# Nanobody mutations against a tRNA-specific adenosine deaminase

The target is a tRNA-specific adenosine deaminase from Planctomycetaceae.

Target sequence: MIAHDNRHDAFMREAIGAAGHNPLQPFGSVIVDRRLESVVATGANRAYENPIWHGEIVALNTWASLESRPDAEHLSLFTTAEPCPMCQAAILWAGISEVVFGTSVETLAGLGWKQFNVKSEDICQLAPFAECQITGGVLEAECDELFQAAARHRDPNQPQ

Starting nanobody, numbered sequentially: QVQLQESGGGLVQAGGSLRLSCAASGTLLSSDLMGWYRQAPGKERELVAGINSDGRAVYADSVKGRFTISRDNAKNTVYLQMNSLKPEDTAVYYCAVLDLSGGSRSGLYVYWGQGTQVTVSS

A model of the two together, with the target as the first chain:
């Protein structure tokens, strides 16, 4: 298990930056090579183009297209919200060994976002072929604000 | 069903201005957002600006301060005032209506216009 630290915060800020490309659906993700301490792929939700292009899927596709693709076992995926079952399964199939998220699925549901009522950790526990560490709550307040702001556009009569 | 009619595209010199408009007809919910996306040749379609029915707007960083989105709810029409145009603003501009009532990371219903060409020459 990798504990919260300033490195996690720094890379979550990169994921938050990626989410800014689609503030209406602020699901942003980055893939980090732990050996290089650098972002190797970025993704933002592009569901307006393809309904399954969540931030994590876009980041994974970007990483998979690299000519000198880093080995997945040294990679971490940082994302502004807890991955849905589709995205968590994709991360596991890619062989990525660490996922770090901000906003939980419980918080998303409380803000009126539709998603599966399944934690990403539960999906990982069902995968005998993979080991994947899950850490949530990183820059949680900042990530929560992204989803609160986006929800306000969904219902213009909602009180603040 | 929502139908979208765009107008106002064209050729303009760098530094110039254009105003795009888009009228929506059909059933439009109060939660629907109207906006503009653009797609340059060989690039992915990207958000330019959006505005909800109470006038709350969002902008891409590349256009902030130069572009202004506004909405006439009585006419279900959205406008994009584009000032200080640059050659990199050259793209097909698409009007869009987005049904965000579901708050979904996947289930976004988007109605697209036909697109209008904006060309900014140096």

All structures and changes in binding described here are computed, and none has been checked by experiment.

## Serine 106 to tyrosine

Ser106, in the binder's CDR3, hydrogen-bonds to the target's His54 and Pro51 backbone. With tyrosine there, the variant is a much poorer predicted binder than the starting design and is dropped. No reliable pose emerges, perhaps because the ring cannot fit where serine does.

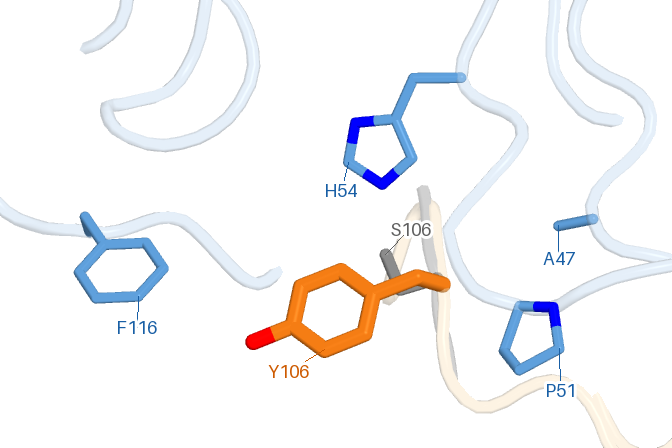
Serine 106 to tyrosine, with the old side chain gray, the new one orange, and target Ala47, Pro51, His54 and Phe116 blue. Throughout, dashed lines are the polar contacts of just the one model drawn; some don't hold up in repeat predictions, and the text doesn't count them.

## Tyrosine 109 to lysine

Tyr109 in CDR3 has no consistent contact with the target. The lysine variant is a better predicted binder and becomes the parent. Lys109 makes no lasting contact either. Binder Arg56 now rests against target Arg152, but the contacts do not clearly explain the gain.

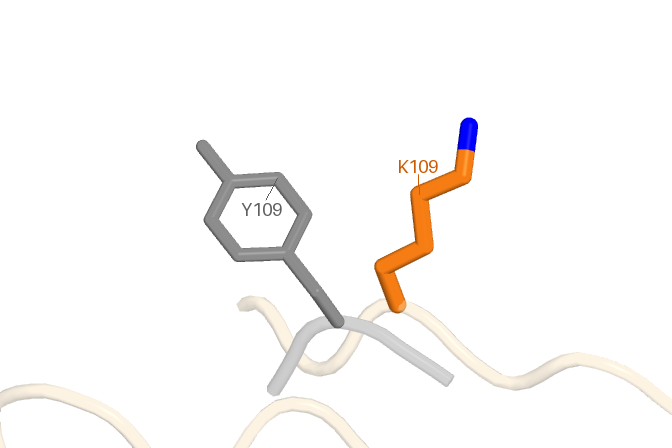
Tyrosine 109 to lysine, with no target residue near enough to draw.

## Asparagine 52 to aspartate

Asn52 in CDR2 grazes target Arg152 and His153. Predicted binding is about the same with aspartate, so the parent stays. Asp52 hydrogen-bonds to His153, while binder Arg56 loses its packing against both target residues, along with a like-charge approach to Arg152. These changes may cancel out.

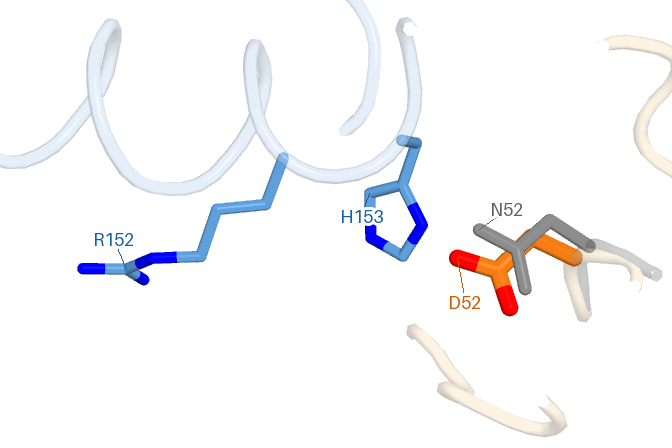
Asparagine 52 to aspartate, beside target Arg152 and His153.

## Leucine 33 to tryptophan and serine 106 to alanine

Leu33 in CDR1 lies against target Leu24, and Ser106 bonds to target Pro51 and His54. The pair gives a much poorer predicted binder and is discarded. The variant cannot be placed with confidence. The bulky tryptophan, the missing hydroxyl or both could be responsible.

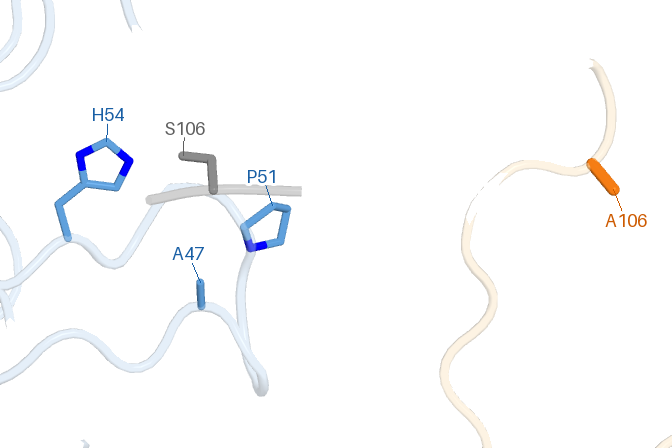
Serine 106 to alanine, overlaid on the parent's pose, with target Ala47, Pro51 and His54.

## Asparagine 52 to aspartate and glycine 102 to glutamate

Asn52 skims target Arg152 and His153, while Gly102 in CDR3 lightly touches target Gly112, Lys114, Arg154 and Gln160. This variant is a better predicted binder, and both mutations carry forward. Asp52 again bonds to His153, and Glu102 forms a salt bridge with Lys114. Since Asp52 alone makes little difference, that charge pair is the likely source of the gain.

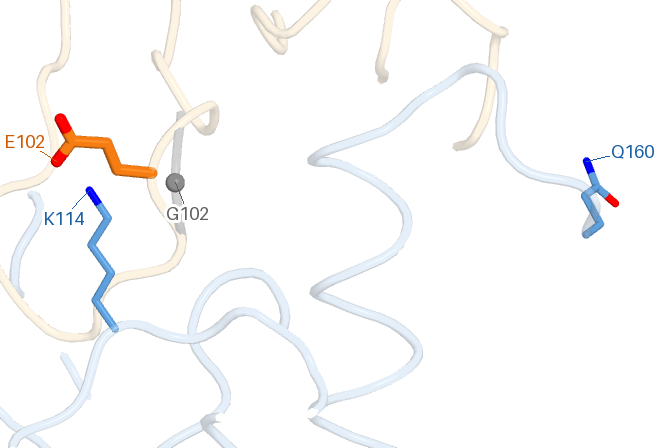
Glycine 102 to glutamate, with target Lys114 and Gln160.

## Leucine 100 to methionine and glycine 103 to aspartate

In CDR3, Leu100 brushes target His153 and Arg154, and Gly103 shares a backbone hydrogen bond with target Lys114. The result is a poorer predicted binder, and neither mutation is kept. Met100 settles against Arg154, but the backbone bond and Glu102's salt bridge disappear, as does binder Asp54's contact with target Pro156. A second carboxylate beside Glu102 may unsettle the loop, though methionine could also contribute.

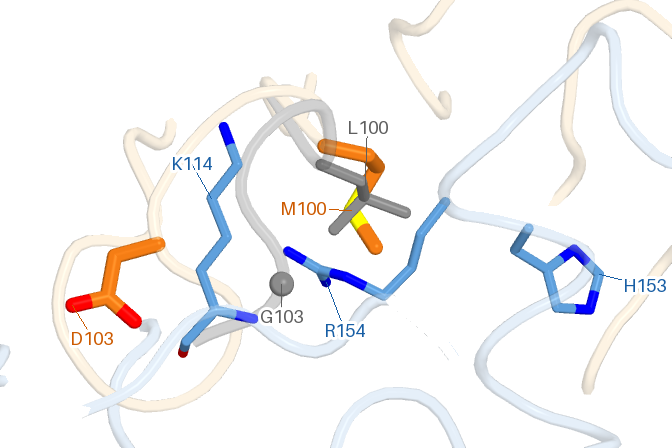
Leucine 100 to methionine and glycine 103 to aspartate, with the parent overlaid on the new pose beside target Lys114, His153 and Arg154.

## Arginine 56 to lysine and serine 106 to leucine

Arg56 in CDR2 hydrogen-bonds to the target's Gln158 backbone, and Ser106 to its Pro51 and His54. A much poorer predicted binder results, leaving the parent in place. Lys56 contacts target His153 but sits near the like charge of Arg152. Leu106 touches Pro51 without serine's hydrogen bonds, and CDR3 loses bonds to target Lys114 and Gln25. Either mutation could account for the decline.

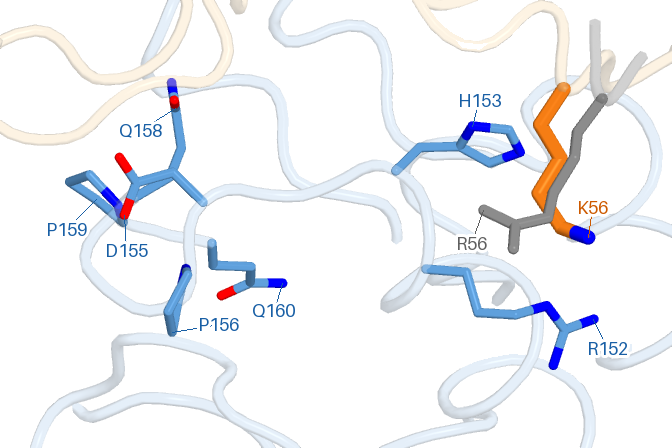
Arginine 56 to lysine, with target residues including Arg152, His153 and Gln158.

## Leucine 33 to valine and serine 104 to tyrosine

Leu33 rests on target Leu24 and His153, and the backbone of Ser104 in CDR3 bonds to target Gln25. The variant is a comparable predicted binder and is not adopted. The shorter Val33 hardly reaches its partners, while Tyr104 trades the Gln25 bond for packing against target Lys114. Binder Leu100 and Arg105 gain contacts, which may offset the losses.

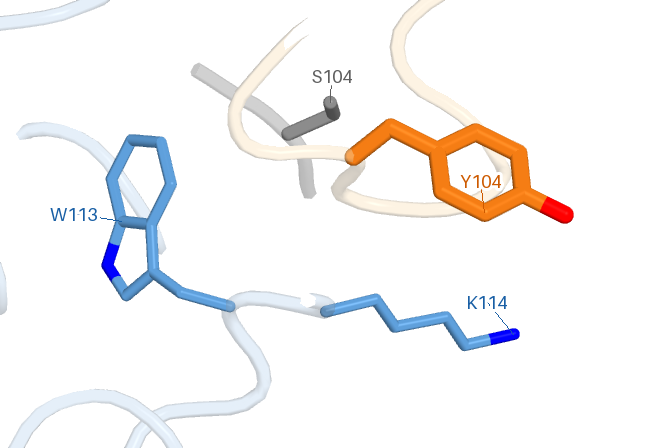
Serine 104 to tyrosine, beside target Trp113 and Lys114.

## Glycine 103 to leucine

Gly103 holds target Lys114 through a backbone hydrogen bond. Leucine makes a better predicted binder, which becomes the parent. Leu103 keeps that bond and nestles against target Gly112, Trp113, Ala151 and Arg154, while binder Ser106 gains a backbone bond to target Gln25. The nonpolar side chain probably covers a patch that glycine leaves bare.

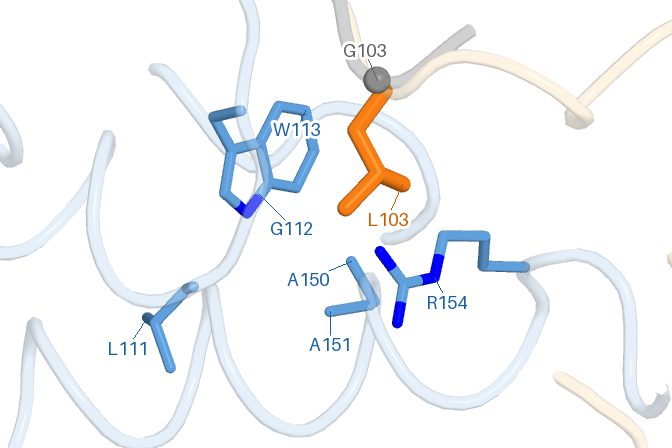
Glycine 103 to leucine, with target residues including Gly112, Trp113, Ala151 and Arg154.

## Serine 106 to asparagine

Ser106 now hydrogen-bonds to target Gln25, Pro51 and His54. The asparagine variant is a much poorer predicted binder and is set aside. Of the three bonds, only the one to His54 remains, and binder Arg105 loses its backbone bond to that histidine. Polarity alone seems insufficient at a site that suits serine's size and geometry.

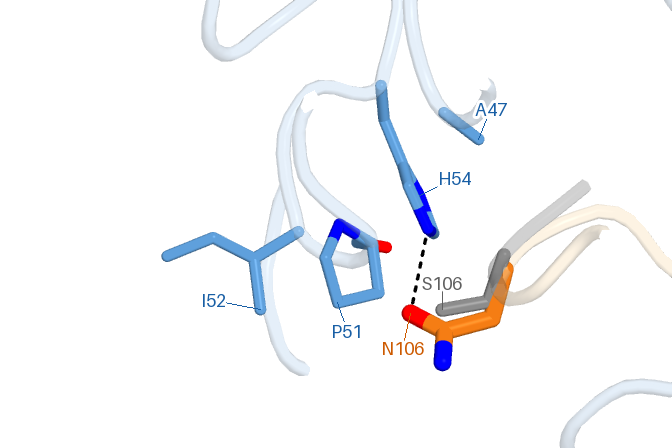
Serine 106 to asparagine, among target Ala47, Pro51, Ile52 and His54.

## Leucine 98 to tyrosine

Leu98 in CDR3 makes glancing contact with target Leu24. Tyrosine yields a much poorer predicted binder, so leucine stays. Tyr98 actually packs more fully against Leu24, and the contacts do not explain the decline. The larger ring might strain the base of the loop.

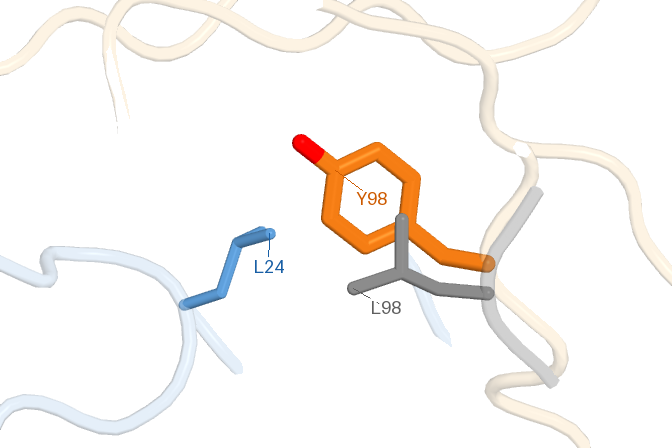
Leucine 98 to tyrosine, beside target Leu24.

## Serine 31 to glycine

Ser31 in CDR1 sits against target Asp155. Glycine leaves predicted binding essentially unchanged and is not retained. Gly31 only skims target His153, Asp155 and Pro156, suggesting that serine's contact contributes little.

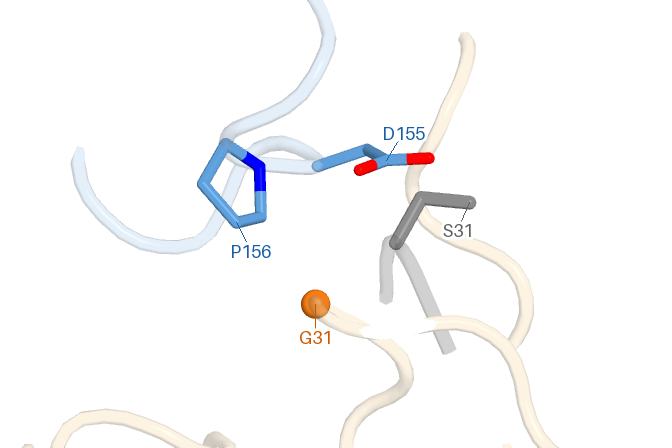
Serine 31 to glycine, near target Asp155 and Pro156.

## Alanine 57 to proline and leucine 108 to isoleucine

Ala57 in CDR2 just reaches target His153, and Leu108 in CDR3 leans on target Gln25. Together the mutations give a better predicted binder, and both enter the parent. Pro57 and Ile108 make the same contacts as before, leaving the gain unexplained. Both have restricted conformations and might steady their loops, but neither is tested alone.

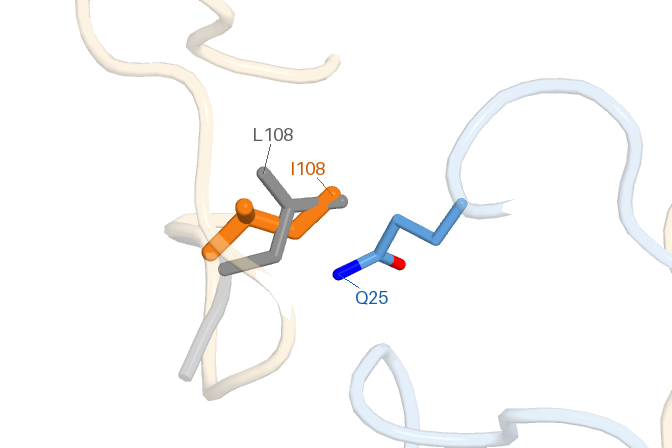
Leucine 108 to isoleucine, beside target Gln25.

## Leucine 103 to histidine

Leu103 covers target Gly112, Trp113, Ala151 and Arg154 and bonds to the Lys114 backbone. With histidine, the design is a poorer predicted binder, and the parent stands. His103 gives up these contacts and merely grazes target Gln25, suggesting that a polar ring suits the patch less well. Binder Arg105 gains a salt bridge with target Glu56 but loses its backbone bond to His54.

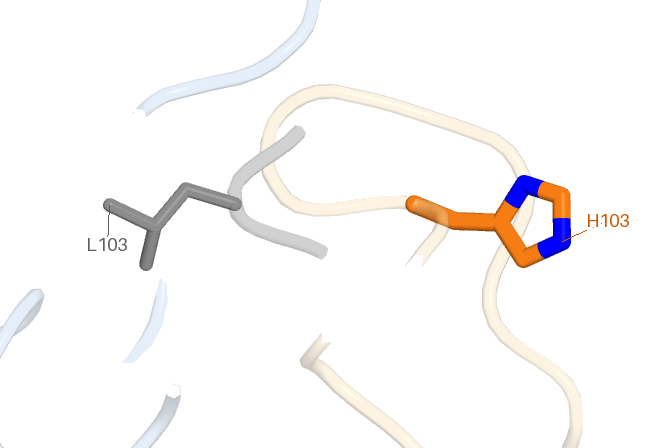
Leucine 103 to histidine, with the parent overlaid on the new pose and no target residue near enough to draw.

## Leucine 103 to serine and serine 106 to threonine

Leu103 occupies the patch around target Trp113, while Ser106 bonds to target Gln25, Pro51 and His54. This variant is a much poorer predicted binder and is dropped. Ser103 has no stable target contact, and Thr106 presses on Pro51 without serine's bonds. Threonine's extra methyl may misalign its hydroxyl, though that cannot be separated from the loss of leucine.

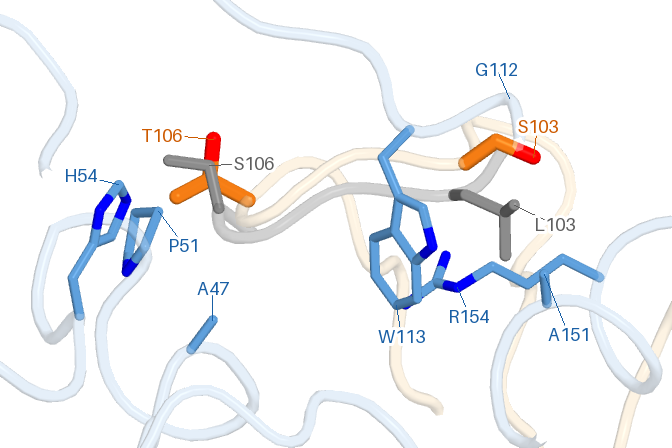
Leucine 103 to serine and serine 106 to threonine, with target residues including Pro51, His54, Trp113 and Ala151.

## Glutamate 102 to glycine and leucine 103 to glycine

Glu102 pairs with target Lys114, and Leu103 lies on the target's Trp113 patch. Restoring both original glycines produces a poorer predicted binder, so the parent is kept. The backbone bond to Lys114 survives, but the salt bridge and leucine's packing are gone. Binder Ser104 and Ser106 also lose their bonds to target Gln25, possibly because the loop is more flexible.

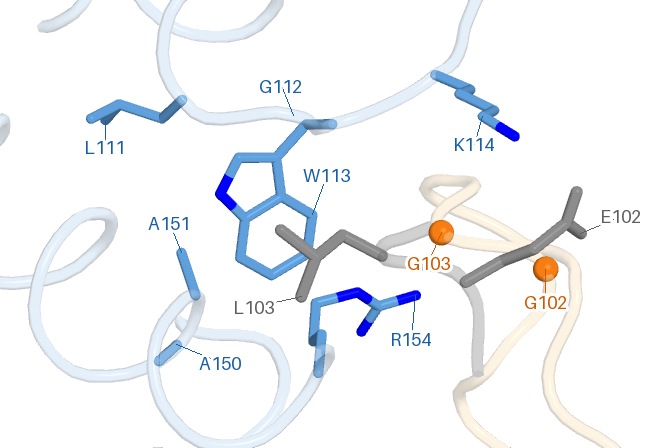
Glutamate 102 to glycine and leucine 103 to glycine, with target residues including Trp113, Lys114, Ala151 and Arg154.

## The resulting design and what the predictions favor

The best design carries asparagine 52 to aspartate, alanine 57 to proline, glycine 102 to glutamate, glycine 103 to leucine, leucine 108 to isoleucine and tyrosine 109 to lysine. It is a much better predicted binder than the start, with a confidently modelled interface.

Final sequence: QVQLQESGGGLVQAGGSLRLSCAASGTLLSSDLMGWYRQAPGKERELVAGIDSDGRPVYADSVKGRFTISRDNAKNTVYLQMNSLKPEDTAVYYCAVLDLSELSRSGIKVYWGQGTQVTVSS

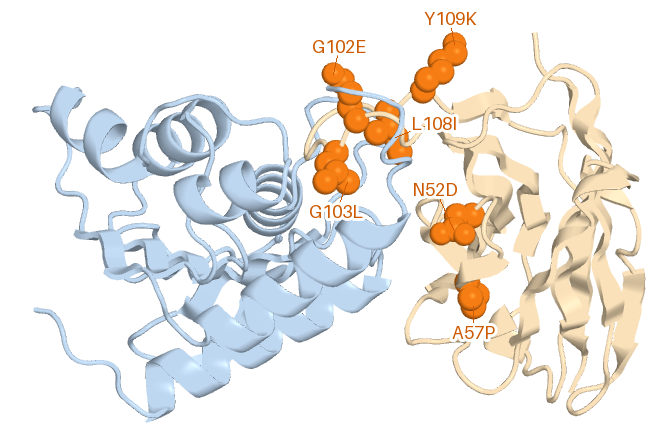
The whole final complex, with the target pale blue, the binder pale orange and the mutated side chains as orange spheres.

CDR3 carries much of the modelled interface, with Arg105 lying against target Phe27, His54 and Cys84. Around it, binder Tyr37, Val110 and Trp112 meet target Tyr48, binder Leu47 and Val58 cover target Pro23 and Leu24, and binder Glu44 pairs with target Arg46. None of these binder positions is varied here.

Among those that are, the predictions favor serine at 106 for its bonds to target Pro51 and His54, an acidic residue at 102 facing target Lys114, and a nonpolar leucine at 103 against the target's Trp113 patch. They also favor Lys109 and the combination of Pro57 and Ile108, for less obvious reasons. They disfavor tyrosine at 98 and glycine or polar residues at 103. Most consistently, they argue against replacing Ser106, since every variant that does so, alone or with another mutation, is a much poorer predicted binder.